# Tuning a minibinder against a nitroreductase family protein

The target is a nitroreductase family protein from the TACK group of archaea.

Target sequence: MKLRDIARNRVSAREFSREEIDLGNVLYAIDVARHAPSGANQQPWRFIIVTDPKTKKKIRARCEEAEKRFHENPPENIRRFLLEKGITWRKPFLTDAYALILVFGRKTAPYWIQSVWLSIGYLILALEEVGLASLTYTPSDTSWVHEELGVPEEYVLQTIIPVGKPKHAASVKERIPLLDIIFCGRWGSPCVGLGPQNSGGE

Starting binder, 82 residues: SDFDYDESLLTPSAQQLLKMMLEFFGLNPDEILRALEAKGMTVDEFIDETLEGLDPDEEHTAGGVMRFAEQRLLVLIEEANQ

Backbone model:
């Protein structure tokens, strides 16, 4: 399977079966992710794998606690929107997914945010490659990681990645056509001759 | 008050948005109102545009909606300061 096919098929999953997964596949995906480039090769990413149901429940409670504050008294226009869309503060995927991968960055490293998100990009493609569903979920408040998980102050949670077997078949998203996002030489200049046609002796 | 704006000139939804932007994100209500005025936009119009700008195929959260609004306001505030 080519990398483009993996990327084309990869979608965020929010509904997981509670089926066990092979954690060897999670380790494989992190082994791929650690090969991402980083500023000064400082490799500022760290990963916590959580499968313990009690720990997942604590993480879910902390994330939902923060989300509830936004639901308590939103502007009326926003409140109606949330109700019409069935949007709630509950995050069942944090306990339904067999594993959570918490991804951290060391904020003292050069280009640490860019480096960590490159690694996350590698990670989510590798998870798709091995047939695992995932999403990137960033909670509204992340301060609890230091207390709950012993994370040092210089590390900042970038995202939580629930990982598991998907409950439903994924549908791919539309993408802007390839040639509409590429310019040659200068912004806005079309790439003459890059298309699938050849230059045939003109 | 700690701010220059006149709260009585705002709808309840506008007042609540400003309170939440300050409380959760530290955005100054006077800067928000100045930026929106520069665009000829009321707070309520800003909220409606924010909701219309959400991707209908994405699942959203209340925190995510508010962060999207925050990010849009940061852009408008930066533009107003140029």

The site centres on the target's helices and loops from Glu67 to Lys91, with Arg14, Thr138 to Ser140 and Lys173 alongside. Every structure and binding outcome here is computed, with no experimental measurement behind it. Each trial makes replacements in the working design, the best one so far.

## 1. S13A

Problem: Ser13, in binder helix 1, hydrogen-bonds to target Asn77 and the Glu76 backbone. Which should bind more tightly, the S13A variant or the working design?

Solution: Neither; they are predicted to be about equivalent, and serine stays. Ala13 loses both bonds but rests against target Pro75, which may compensate.

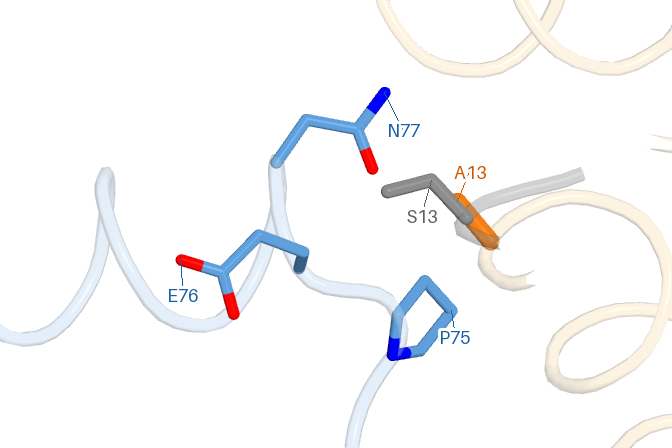
S13A beside target Pro75, Glu76 and Asn77, with the old side chain gray, the new one orange and target residues blue. These views use one predicted model apiece and draw its polar contacts as dashes; some don't hold up in repeat predictions, and the text doesn't count them.

## 2. L54F and T61S

Problem: In the binder's loop, Leu54 lies against target Phe81, and Thr61 against target Lys91. Would L54F with T61S mature affinity?

Solution: Yes, predicted affinity rises greatly, and both enter the working design. Phe54 keeps the Phe81 contact, while Ser61 only grazes the target. Binder Pro56 now meets target Lys85, and binder Glu58 hydrogen-bonds to target Ser12 and Arg14. Aromatic pairing or a resettled loop could be responsible; neither replacement can be credited alone.

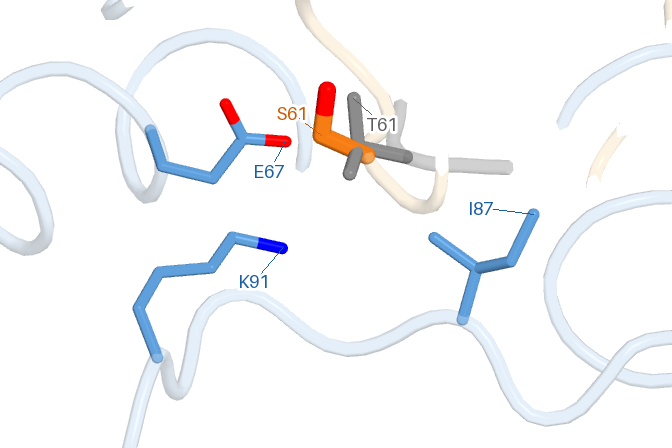
T61S beside target Glu67, Ile87 and Lys91.

## 3. D57R, E58D and E59Q

Problem: Binder loop residues Asp57 and Glu58 bond through their backbones to target Arg14, which binder Glu59 brushes. Glu58 also engages target Ser12 and Lys173. Are D57R, E58D and E59Q likely to reinforce the interaction?

Solution: No, they are predicted to undermine it and are dropped. Arg57 keeps its backbone bond, but Asp58 retains only the Lys173 salt bridge, and binder Asp55 loses its bridge to that lysine. A less acidic loop with shorter reach may suit this basic patch poorly.

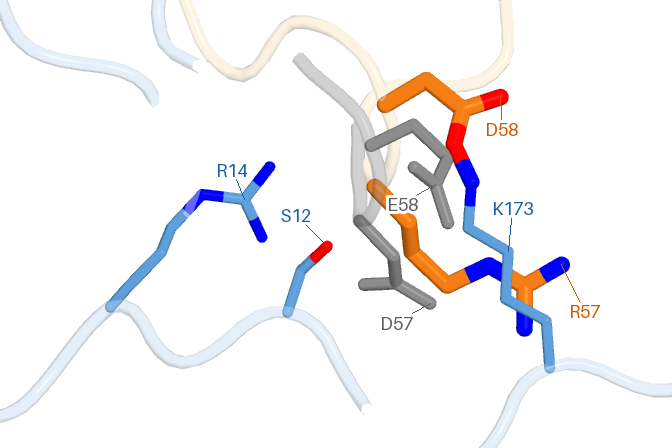
E58D and D57R near target Ser12, Arg14 and Lys173.

## 4. F24H, F25A and P56F

Problem: Phe24 and Phe25 of binder helix 1 press against target Phe70, with Phe24 also reaching target Arg69. The binder's loop residue Pro56 touches target Lys85. Are F24H, F25A and P56F likely to hurt?

Solution: Yes, predicted binding is far weaker, so the working design stands. Phe56 still meets Lys85, but His24 and Ala25 both leave Phe70. Losing the aromatic cover over that ring is a plausible cause, though it is not isolated.

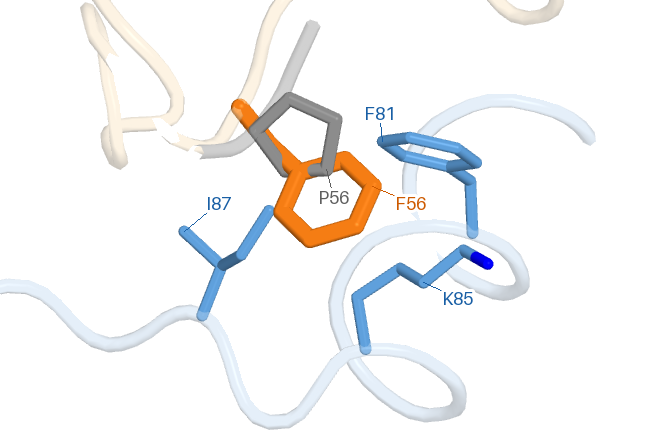
P56F beside target Phe81, Lys85 and Ile87.

## 5. D55Q

Problem: Asp55, in the binder's loop, forms a salt bridge with target Lys173. How would you rate D55Q: helps, hurts or neutral?

Solution: It hurts predicted binding and is set aside. Gln55 finds no lasting partner, and binder Pro56 leaves target Lys85. Binder Asp57 picks up a bridge to Lys173, apparently without making up the loss.

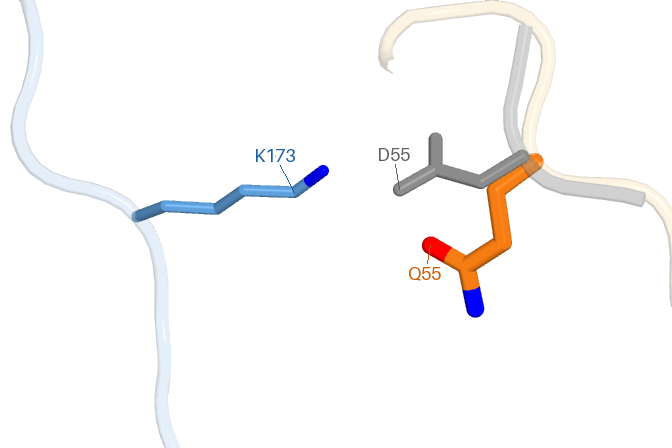
D55Q near target Lys173.

## 6. D55H

Problem: Binder Asp55 therefore still pairs with target Lys173. What happens to affinity when D55H is introduced?

Solution: Computed affinity falls, and aspartate stays. His55 makes no stable contact, and binder Pro56 and His60 let go of target Lys85 and Gly86 respectively. A new bridge from binder Glu58 to target Arg10 does not rescue it. Both replacements at 55 remove a negative charge, which probably helps position the loop.

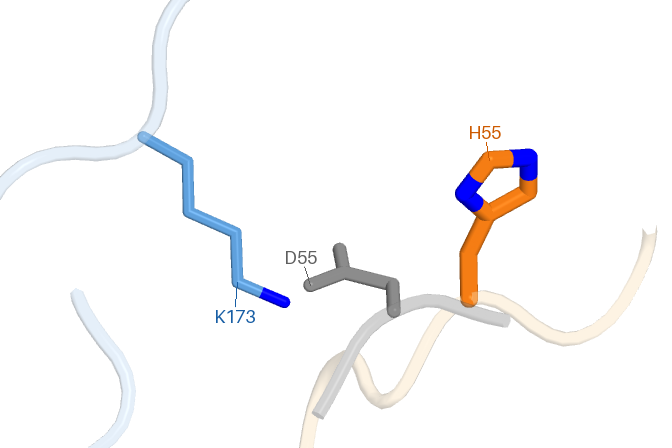
D55H near target Lys173.

## 7. L51R, E58I and S61L

Problem: Leu51, in binder helix 3, nestles against target Asn77, Ile78 and Phe81. In the binder's loop, Glu58 engages target Ser12, Arg14 and Lys173, while Ser61 skims the surface. Which should bind more tightly, the L51R, E58I, S61L variant or the working design?

Solution: The working design, by a large predicted margin, so it stays. The variant cannot be placed reliably on the target, leaving its contacts unknown. Putting charge into a hydrophobic patch while removing a salt bridge is one possible explanation.

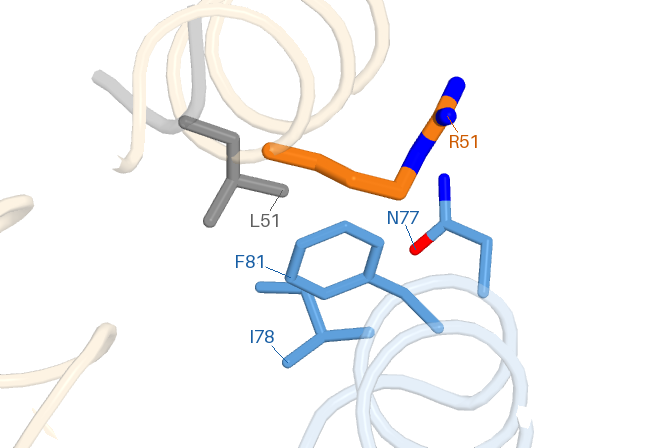
L51R with target Asn77, Ile78 and Phe81.

## 8. L51M

Problem: Binder Leu51 again starts against target Asn77, Ile78 and Phe81. Would L51M count as an affinity-maturing replacement?

Solution: No, it erodes modelled affinity and is dropped. Met51 touches the same residues, so the contacts do not explain the loss. Perhaps branched leucine fits more snugly than flexible methionine.

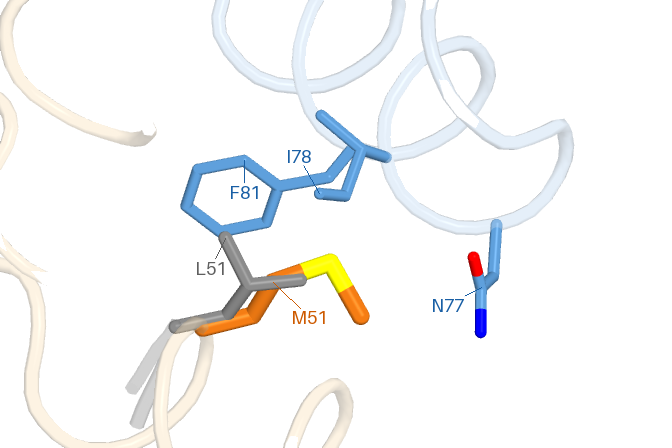
L51M beside target Asn77, Ile78 and Phe81.

## 9. E59G, G63W and R67Q

Problem: The binder's loop residue Glu59 grazes target Arg14 and Thr138. In binder helix 4, the Gly63 backbone bonds to target Glu67, and Arg67 hydrogen-bonds to target Ser140 and the Thr138 backbone. Are E59G, G63W and R67Q likely to reinforce the interaction?

Solution: No, they are expected to undermine it, and none is kept. Trp63 preserves the backbone bond and reaches target Phe70 and Ser140. However, Gln67 loses the arginine's bonds, and binder Phe25 and Glu58 also shed contacts. These losses may outweigh anything the ring adds.

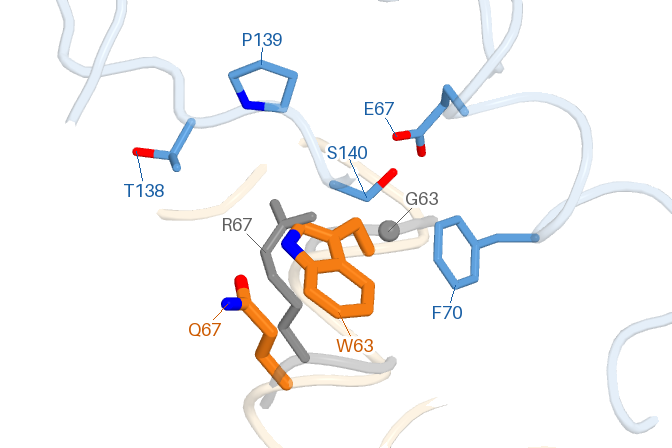
G63W and R67Q near target Glu67, Phe70, Thr138, Pro139 and Ser140.

## 10. M66F

Problem: Met66, in binder helix 4, touches target Phe70. Can you say whether M66F is likely to hurt the interaction?

Solution: No, it is predicted to help, and it joins the working design. Phe66 keeps Phe70 and also reaches target Pro74, Pro75 and Ile78. The broad, rigid ring probably fills this nonpolar hollow more completely.

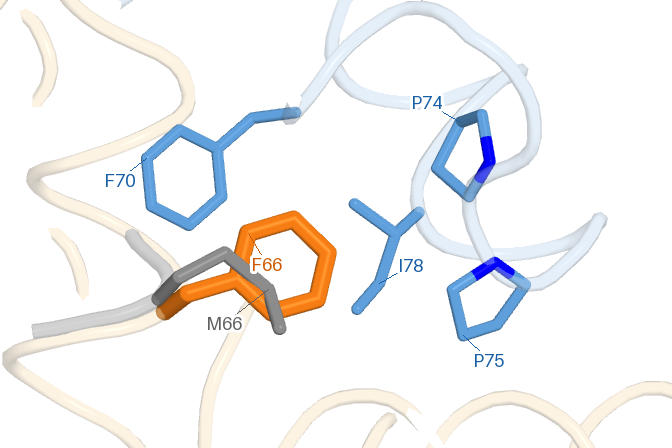
M66F among target Phe70, Pro74, Pro75 and Ile78.

## 11. L27I and D48N

Problem: Leu27, in a binder loop, has no persistent target contact, and Asp48 in binder helix 3 now only brushes target Asn77. Rate L27I with D48N: helps, hurts or neutral?

Solution: Neutral in the prediction, so neither is adopted. Ile27 remains disengaged and Asn48 still brushes Asn77, suggesting that these conservative replacements have little to disturb.

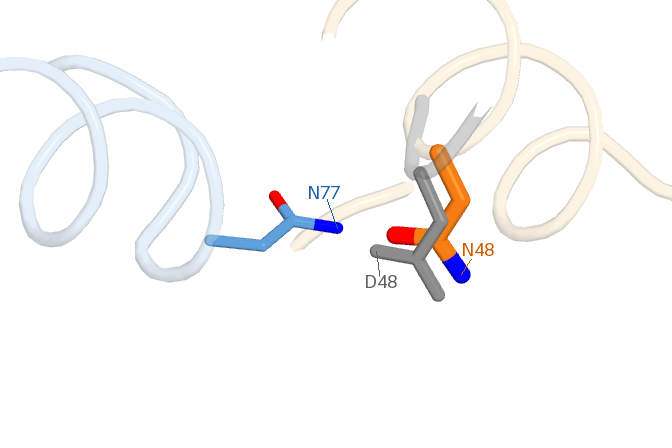
D48N beside target Asn77.

## 12. G63R

Problem: Binder Gly63 offers just its backbone hydrogen bond to target Glu67. What happens to affinity with G63R?

Solution: Predicted affinity falls, and the working design is unchanged. Arg63 reaches target Phe70 and Ser140, but the backbone bond disappears, as does the bridge from binder Asp55 to target Lys173. The added packing seems not to repay those polar losses.

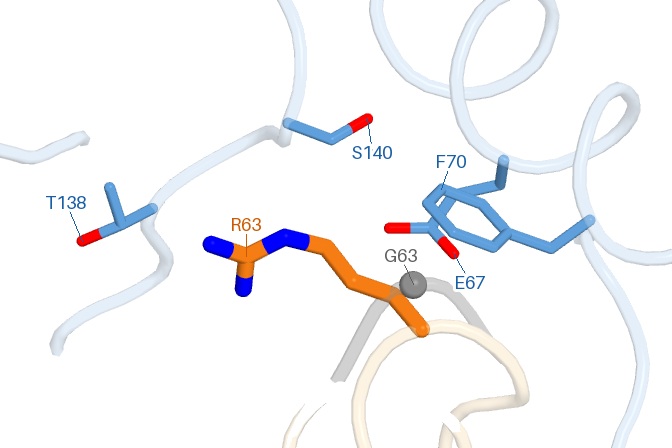
G63R near target Glu67, Phe70, Thr138 and Ser140.

## 13. F54Y, P56L and S61T

Problem: Along the binder's loop, Phe54 meets target Phe81, Pro56 meets target Lys85, and Ser61 skims target Glu67, Ile87 and Lys91. Compare the F54Y, P56L, S61T variant with the working design: which should bind more tightly?

Solution: The working design is predicted to, and it stays. Tyr54 holds Phe81 and Thr61 touches Lys91, but Leu56 disengages. Binder His60 trades its bonds to target Gly86 and Lys91 for one to the Lys85 backbone. The loop's shape may have shifted, though no single replacement can be blamed.

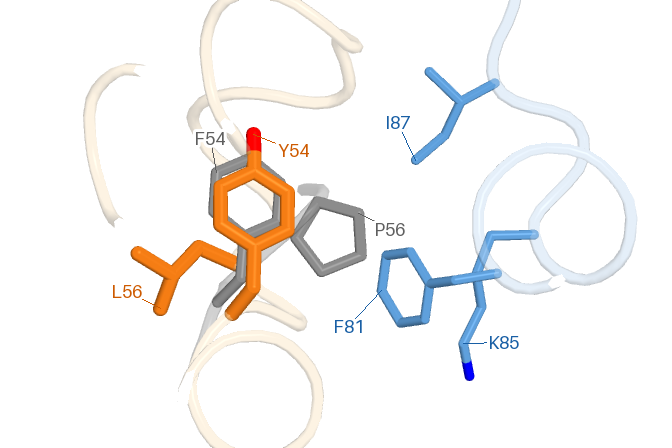
P56L and F54Y beside target Phe81, Lys85 and Ile87.

## 14. L17F, L27I and G63Y

Problem: In the binder, Leu17 of helix 1 rests on target Pro75, Leu27 has no regular target partner, and the Gly63 backbone bonds to target Glu67. Would L17F, L27I and G63Y mature affinity?

Solution: Yes, computed affinity improves, and all three are carried forward. Phe17 stays on Pro75, and Ile27 stays clear of the target. Tyr63 keeps the backbone bond while adding contact with target Phe70, Pro139 and Ser140. That extra surface may help, but its effect is not isolated, and tryptophan made similar contacts in a losing combination.

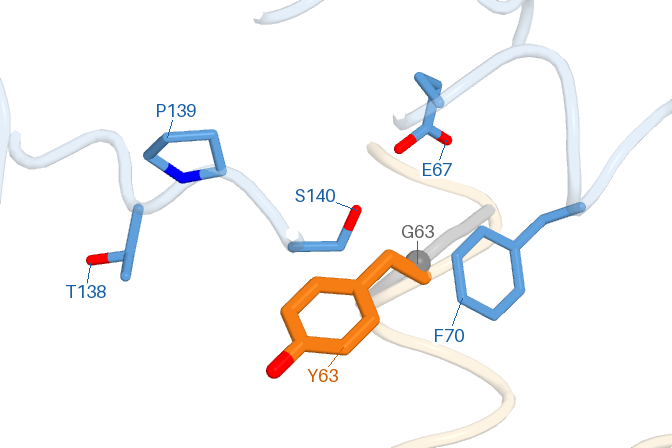
G63Y near target Glu67, Phe70, Thr138, Pro139 and Ser140.

## 15. I47Q, D48S and S61Y

Problem: In binder helix 3, Ile47 lies against target Asn77 and Ile78, and Asp48 grazes Asn77. Binder Ser61 makes only glancing contacts. Are I47Q, D48S and S61Y likely to reinforce the interaction?

Solution: No, they are predicted to leave it about as it is, and none is kept. Tyr61 settles against target Glu67, Lys91 and Tyr137, but binder Gln47 and Val65 lose target Ile78, and binder Ser13 loses its contacts. Gains and losses may cancel.

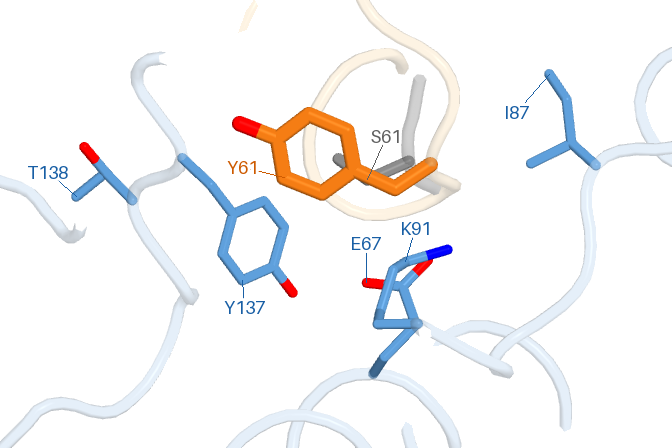
S61Y near target Glu67, Ile87, Lys91, Tyr137 and Thr138.

## 16. L51K and F66H

Problem: Binder Leu51 touches target Asn77, Ile78 and Phe81, while binder Phe66 touches target Phe70, Pro75 and Ile78. Would you expect L51K with F66H to hurt?

Solution: Yes, modelled binding weakens, and both are dropped. Lys51 keeps only Phe81, His66 loses Pro75, and binder Val65 leaves Ile78. Although binder helix 1 gains some contacts, polar side chains probably suit this greasy surface poorly.

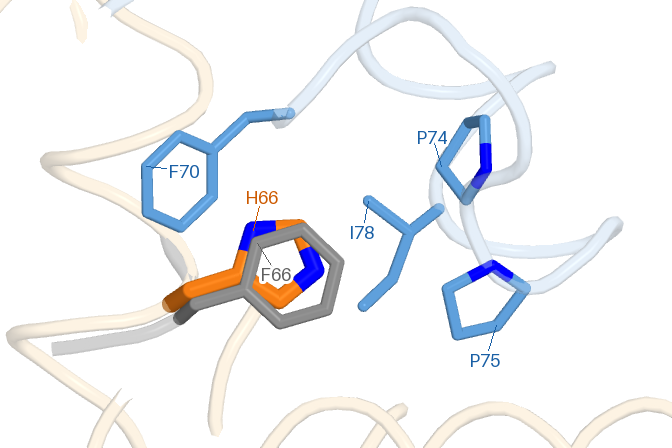
F66H among target Phe70, Pro74, Pro75 and Ile78.

## What this target wants from a binder

The best design comes from trial 14 and carries L17F, L27I, L54F, T61S, G63Y and M66F. It is predicted to bind far better than the start, and its interface is modelled with confidence.

Final sequence: SDFDYDESLLTPSAQQFLKMMLEFFGINPDEILRALEAKGMTVDEFIDETLEGFDPDEEHSAYGVFRFAEQRLLVLIEEANQ

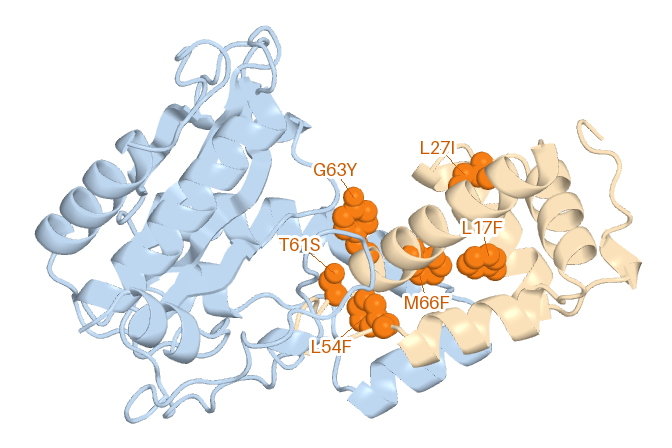
The final complex, with the target pale blue, the binder pale orange and side chains that differ from the start as orange spheres.

The predictions favor hydrophobic cover over target Phe70, Pro75, Ile78 and Phe81. On the binder, single replacements support phenylalanine at 66 and leucine at 51, each over methionine. Binder Met20, Phe24, Ile47 and Val65 extend that cover. So do Phe17, Phe54 and Tyr63, although these, like Ser61, are supported only in combination.

Around this core, the predictions favor an acidic binder loop facing target Arg14 and Lys173, most clearly with aspartate at 55. The best design also keeps Pro56, Glu58 and His60, along with backbone hydrogen bonds from positions 62 and 63 to target Glu67.

They disfavor arginine at binder position 63, as well as combinations that put positive charge at 51, remove the phenylalanines at 24 and 25, or loosen the loop's polar anchors. Added contacts appear to pay mainly when the existing ones survive.